Q: What surface does this nanobody cover on its target, a nucleotidyltransferase domain protein from Spirochaetales?

Target: MNNIDSIRNELDILTKIIAETIPVEQIYLFGSYAYGIPHKDSDLDLYIVLKDETPIREMEAIEAVGLAIYKKQNHAIDLLVHKKSKFLDRSTGITTIERIVSTKGIKIYG

Starting nanobody: DVQLVESGGGLVQPGGSLRLSCAASGRTSRSYLMGWFRQAPGKEREFVVAIPRGLIRNDAVSLEGRFTISRDNAKNTVYLQINSLRPEDTAVYYCASNGSTRLRIGPGTIEFAYWGQGTLVTVSS

Predicted structure:
Amino acid sequence: MNNIDSIRNELDILTKIIAETIPVEQIYLFGSYAYGIPHKDSDLDLYIVLKDETPIREMEAIEAVGLAIYKKQNHAIDLLVHKKSKFLDRSTGITTIERIVSTKGIKIYG
Amino acid sequence: DVQLVESGGGLVQPGGSLRLSCAASGRTSRSYLMGWFRQAPGKEREFVVAIPRGLIRNDAVSLEGRFTISRDNAKNTVYLQINSLRPEDTAVYYCASNGSTRLRIGPGTIEFAYWGQGTLVTVSS
Repeated sequence: MNNIDSIRNELDILTKIIAETIPVEQIYLFGSYAYGIPHKDSDLDLYIVLKDETPIREMEAIEAVGLAIYKKQNHAIDLLVHKKSKFLDRSTGITTIERIVSTKGIKIYG
Repeated sequence: DVQLVESGGGLVQPGGSLRLSCAASGRTSRSYLMGWFRQAPGKEREFVVAIPRGLIRNDAVSLEGRFTISRDNAKNTVYLQINSLRPEDTAVYYCASNGSTRLRIGPGTIEFAYWGQGTLVTVSS
């Protein structure tokens, strides 16, 4: 059965808040909930792809999201953020997390 | 390297006030999320409040309005004003910061990469 079904409501809430907080291009779920075997203490692993044209810096974006969501979730969440051009460039590497996210992750927004 | 130095702790009476400072130096001197945690005797460390980088902003309010965080980006210093102190506020207060495009968030808390050594606040009964 699909692991994402067990956390769908939480993902919908988080995705809405994130997209309302920063200029998001895409959001991916990765890690155990996307392609592994999650357990009750597993993190939700989210990769946020920002729009390239935004004047917001990546660290400002992740800080804004962290403050927007830290009281809204049931799981520990591991967030990464990069702009679209950087995400695409790093997706061509053979050992990067972006390669794994782009090939095995589940796009949950955009 | 990243260094965070807290100061301003001490012994106060109930109802008193203290202002804690956290000076950041080294690679954390740029823009980053900063926050305060505290650990009372025999308890787990708990998140108090955090302030984002962004434009110069002076405040956020936490804990029923008794705790106010503010930031002076020119000095790379974050302050925690603690008013109406109670014996239950007795704890070591830690400053923490993050300087990465990766952030781990737990229920009710944000995990930080860099930590100060702490400053003790004692509220005598």

A: It covers a helix and the neighbouring strand. Structures and binding effects here are all computed predictions, not measurements. Numbering is sequential along each chain.

CDR3 residues Thr101, Leu103 and Ile105 pair backbones with target strand residues Val81, Leu79 and Ile77. Between them, Arg102 and Arg104 form salt bridges to target Asp78 and Asp43. All three CDRs and framework Phe47 meet the target helix around Glu63, Leu67 and Tyr70.

Q: Would R53K+R102N beat the starting design at binding?

A: Probably not; it is predicted to fall far short. CDR2 Arg53 makes a backbone hydrogen bond with target Glu63, while Arg102 pairs with Asp78 and lies against Leu80. The variant has no reliable pose, and neither mutation can be blamed alone.

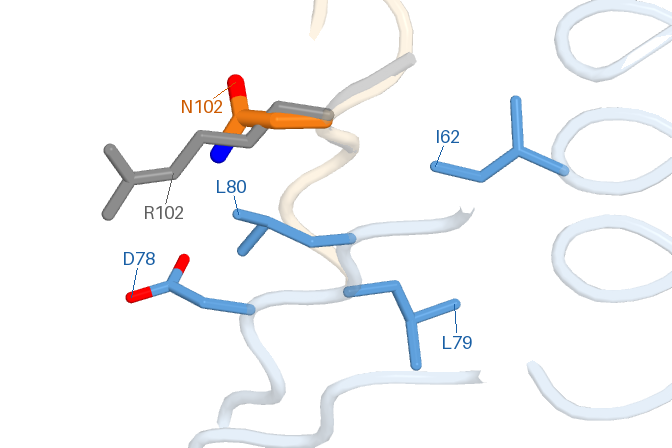
R102N is shown with target Asp78 and Leu80, the old side chain gray, the new orange and target residues blue. In every panel, a dashed line is a polar contact in that particular model; the text follows the consensus of the predictions, so the two can differ.

Q: Before I order T109Q+I110R, does it hurt binding?

A: Yes, predicted binding suffers badly. In CDR3, Thr109 only grazes target Tyr70, but Ile110 rests against it. Putting a charge by that ring may be costly, though the variant cannot be placed well enough to tell.

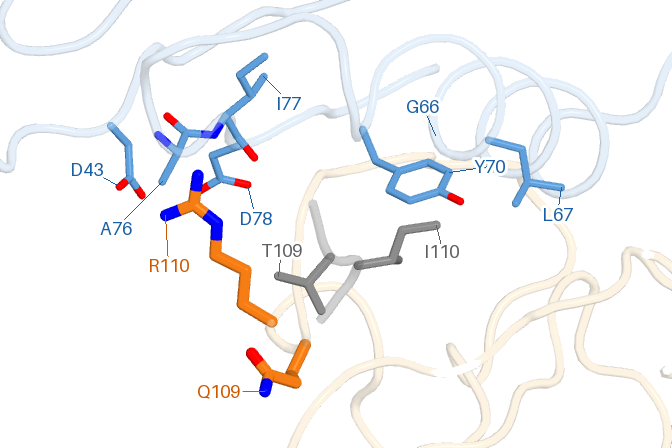
T109Q+I110R is overlaid on the earlier pose near target Leu67 and Tyr70.

Q: Does L33E+G108L bind more tightly than the start?

A: No, less tightly by prediction, and its position is uncertain. CDR1 Leu33 touches target Glu63 and Leu67, and CDR3 Gly108 bonds to Tyr70's backbone. Glutamate might repel Glu63, or leucine might strain a loop suited to glycine.

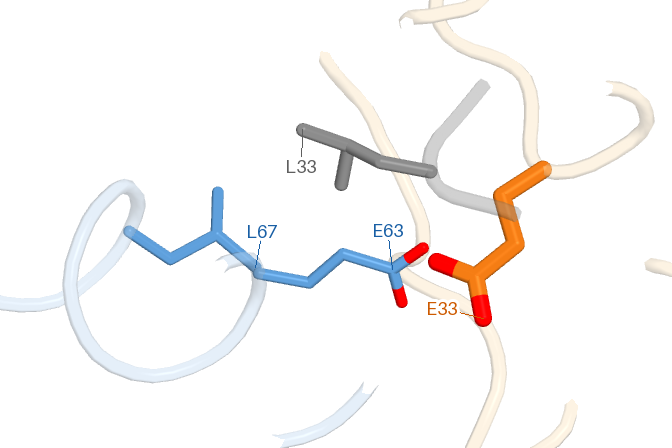
L33E is overlaid on the earlier pose beside target Glu63 and Leu67.

Q: Does L103F+G106Y improve binding?

A: No, predicted binding declines. Leu103 sits against target Ile62, and CDR3 Gly106 makes a backbone hydrogen bond with Gln73. Either ring could crowd the loop, but no dependable pose emerges to confirm that.

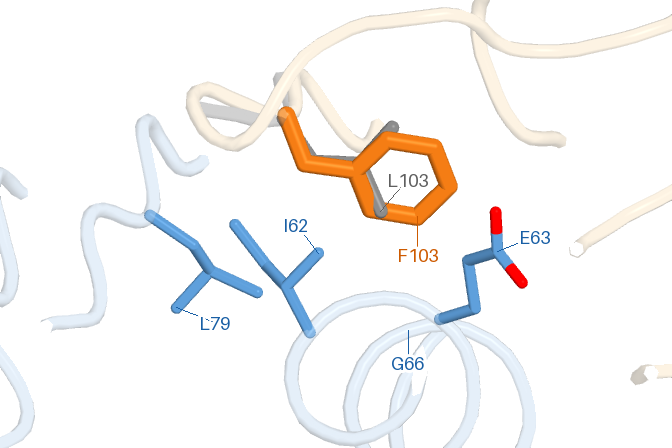
L103F is shown with target Ile62 and Leu79.

Q: Does L33T+P52V gain or lose affinity?

A: Neither; predicted affinity is about unchanged, so the start stays. Leu33 and CDR2 Pro52 both touch target Leu67; afterwards Thr33 hydrogen-bonds to Glu63 and Val52 meets Glu60. Binder Phe47 picks up Leu67 and binder Asn98 reaches Glu63, while Gly108 loses its bond to Tyr70. The gains and losses may cancel.

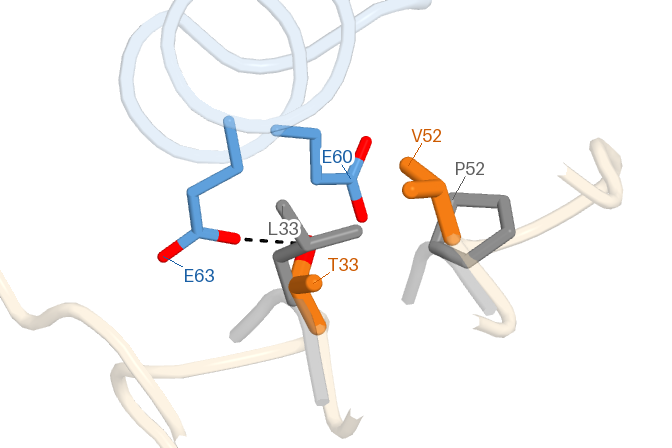
L33T+P52V is shown near target Glu60 and Glu63, with the old binder overlaid on the new pose.

Q: Does R53W+R102E hurt binding?

A: No, it is predicted to be essentially neutral, and is not kept. Trp53 retains the backbone bond with target Glu63. Glu102 still lies against Leu80 but loses the Asp78 salt bridge, which binder Arg104 takes up. That handover may explain why reversing the charge is tolerated.

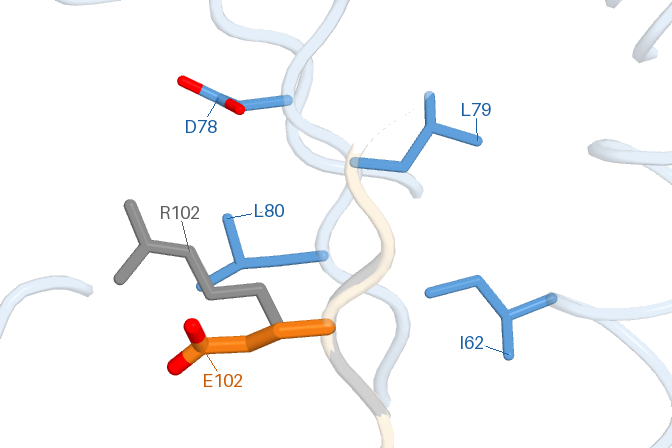
R102E is shown with target Asp78 and Leu80.

Q: If built, would L103I+G108S beat the start?

A: Probably not; it is expected to fall short. Ile103 keeps its contacts with target Ile62 and Leu79, and Ser108 still bonds to Tyr70. However, binder Thr101 loses target His82, and binder Ile105 loses Leu79. Either mutation may shift how the loop sits.

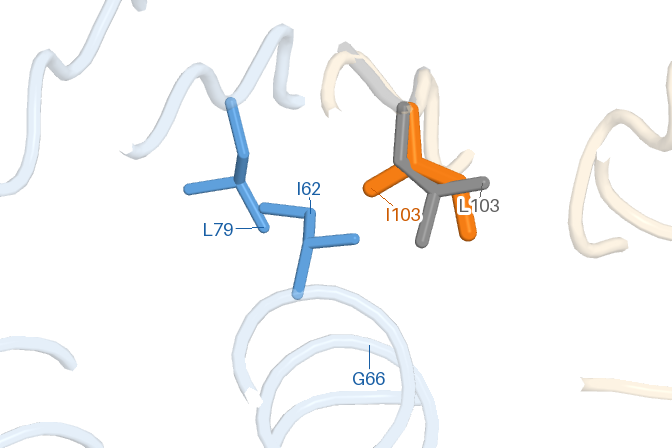
L103I is shown with target Ile62, Gly66 and Leu79.

Q: Does N98H bind more tightly?

A: Yes, it is predicted to, and it becomes the best design so far. Neither asparagine nor histidine at this CDR3 position touches the target consistently, so the contacts do not explain the gain.

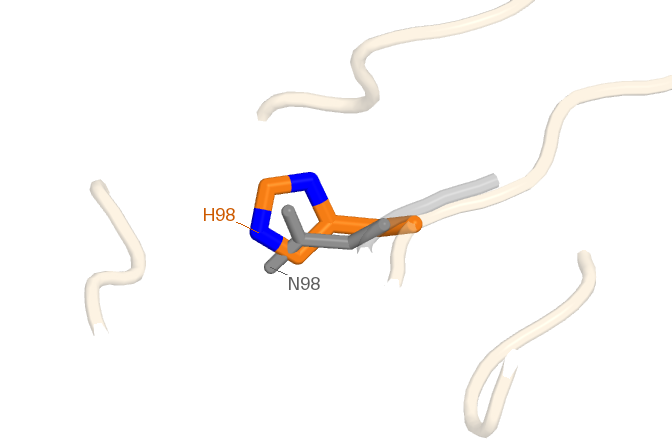
N98H is shown with no target residue near enough to draw.

Q: Compared with that design, does adding L55I+I105V improve binding?

A: Yes, predicted binding improves, and both mutations carry forward. CDR2 position 55 makes no lasting contact either way. Ile105 touches target Gly66, Ile69, Tyr70 and Leu79; the smaller valine keeps only Tyr70, plus the backbone pairing with Ile77. Reduced packing does not explain the improvement, and either mutation could be responsible.

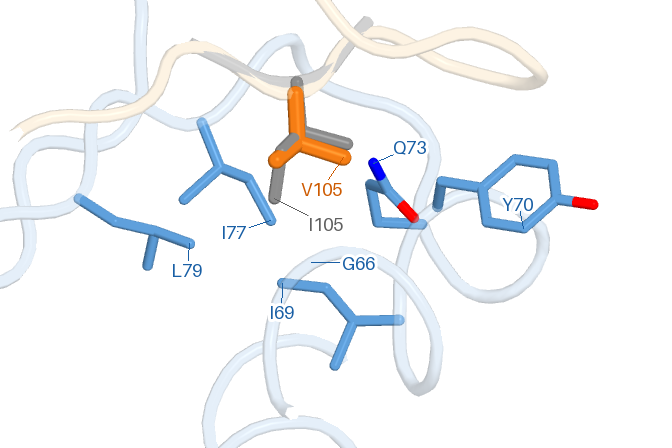
I105V is shown with target Ile69, Tyr70, Ile77 and Leu79.

Q: Does R104P+G106Y gain or lose affinity?

A: It loses a great deal of predicted affinity, with no trustworthy pose. Arg104's salt bridge to target Asp43 is removed, and proline may distort the paired strand. Tyrosine replacing the flexible Gly106 could also contribute.

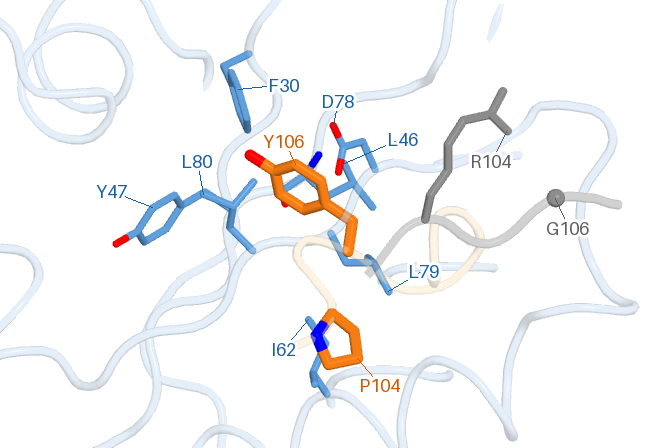
R104P+G106Y is overlaid on the earlier pose near target Asp78, Leu79 and Leu80.

Q: Would R30S+R57I hurt binding?

A: No, it is predicted to help, and this becomes the best design so far. Neither binder position, 30 in CDR1 or 57 in CDR2, holds a steady contact before or after this step. Binder Gly54 gains a backbone bond with target Glu63, while Tyr32 loses packing against Glu63 and Thr101 against Val81. Removing positive charge might help, since Arg30 lies near the target's own Arg57 in the starting design, but that is speculative.

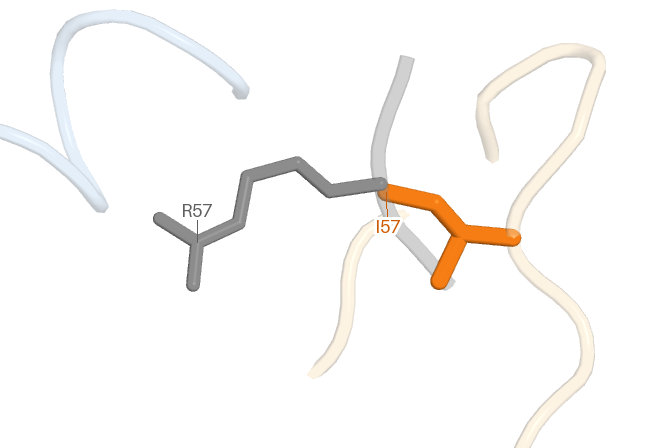
R57I is shown with the old binder overlaid on the new pose and no target residue near enough to draw.

Q: Would Y32N+G106L beat the best design so far?

A: Probably not; they are predicted to be about even, so it is dropped. CDR1 Tyr32 bonds to target Arg57 and touches Met59, whereas Asn32 bonds to Glu63. Leu106 makes a backbone bond with Gln73, which Gly106 now only brushes. CDR3 gains packing while binder Leu33, Pro52 and Arg53 lose helix contacts, perhaps an even trade.

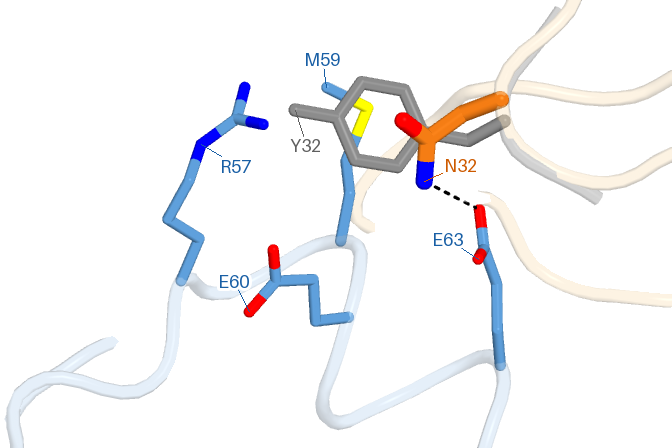
Y32N is shown with target Arg57, Met59 and Glu63.

Q: Does Y32N+T101I bind more tightly?

A: No, far less tightly by prediction. Asn32 gives up tyrosine's contacts and hardly reaches target Glu63, which binder residues 52 to 54 also release. Ile101 keeps target Val81 and His82 but loses Glu58. Since Y32N is tolerated alongside G106L, suspicion falls on T101I or the combination.

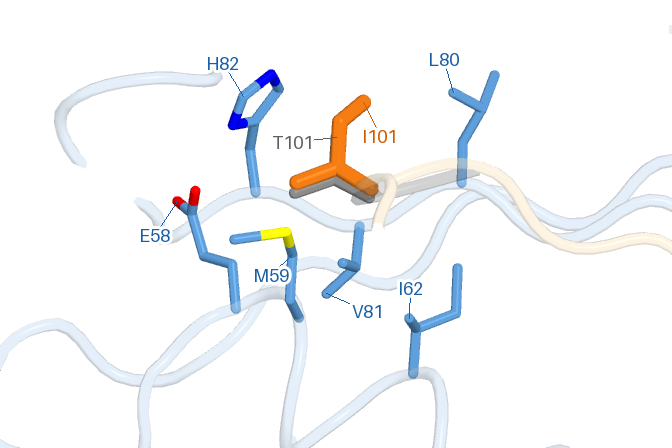
T101I is shown with target Glu58, Val81 and His82.

Q: Does S100I+R102W improve binding?

A: No, predicted binding declines sharply. CDR3 Ser100 skims target Met59 and Ile62, and Arg102 engages Asp78 and Leu80. Added bulk might obstruct the strand pairing, though the variant has no clear placement. Salt-bridge loss alone seems insufficient, given the Glu102 variant.

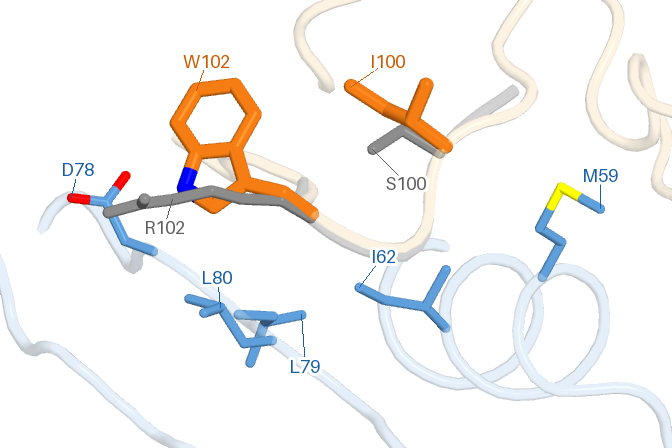
S100I+R102W is shown with target Met59, Ile62, Asp78 and Leu80.

Q: Does L103Q gain or lose affinity?

A: It loses predicted affinity heavily and has no convincing pose. Leu103 rests on target Ile62 and pairs with Leu79's backbone. Glutamine is similar in size but polar, so this lone mutation suggests the site needs a hydrophobic side chain.

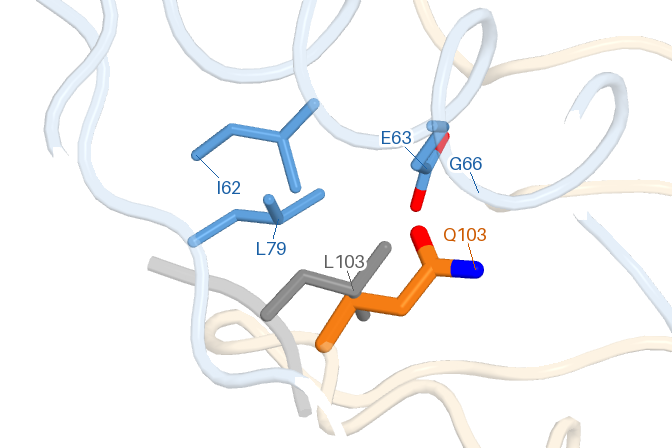
L103Q is shown with target Ile62 and Leu79.

Q: Does R53G+T101I hurt binding?

A: Yes, predicted binding suffers. Gly53 keeps the backbone bond with target Glu63, and Ile101 again trades Glu58 for packing against Val81. Binder Pro52 and Gly54 lose Glu63, and Ser31 replaces Tyr32 in bonding to target Arg57. Both T101I steps loosen CDR2's hold, implicating that mutation without isolating it.

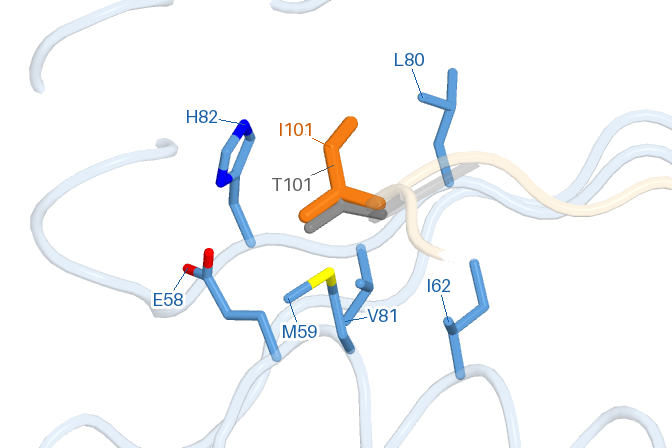
T101I is shown among target Glu58, Met59, Val81 and His82.

Q: Which design is best overall?

A: The one carrying R30S+L55I+R57I+N98H+I105V, predicted to bind far better than the start, with a confidently modelled interface.

Final nanobody: DVQLVESGGGLVQPGGSLRLSCAASGRTSSSYLMGWFRQAPGKEREFVVAIPRGIIINDAVSLEGRFTISRDNAKNTVYLQINSLRPEDTAVYYCASHGSTRLRVGPGTIEFAYWGQGTLVTVSS

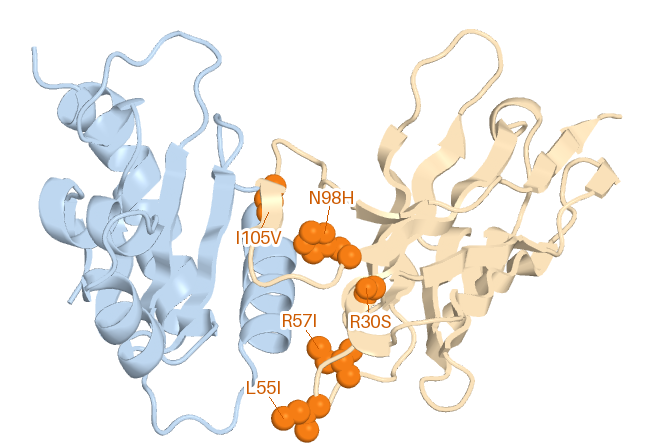
The final complex shows the target in pale blue, the binder in pale orange and the changed side chains as orange spheres.

Q: What does this target want from a binder?

A: The predictions favor a CDR3 that pairs with the target strand through positions 101, 103 and 105, carrying threonine, leucine and a compact hydrophobic residue such as valine. Arg102 and Arg104 suit the target's aspartates, though the charge at 102 appears dispensable when Arg104 covers Asp78.

On the helix, they favor hydrophobic Phe47, Val105 and Ile110 around target Tyr70, Leu33 and Pro52 against Leu67, and backbone bonds with Glu63. Most retained mutations lie outside direct contact, so such positions deserve attention too.

The clearest thing to avoid is a polar residue like glutamine at 103. Paired mutations also caution against isoleucine at 101, phenylalanine or isoleucine at 103, proline at 104, tyrosine at 106, added bulk at 100, 102 or 108, and charge at 33 or 110.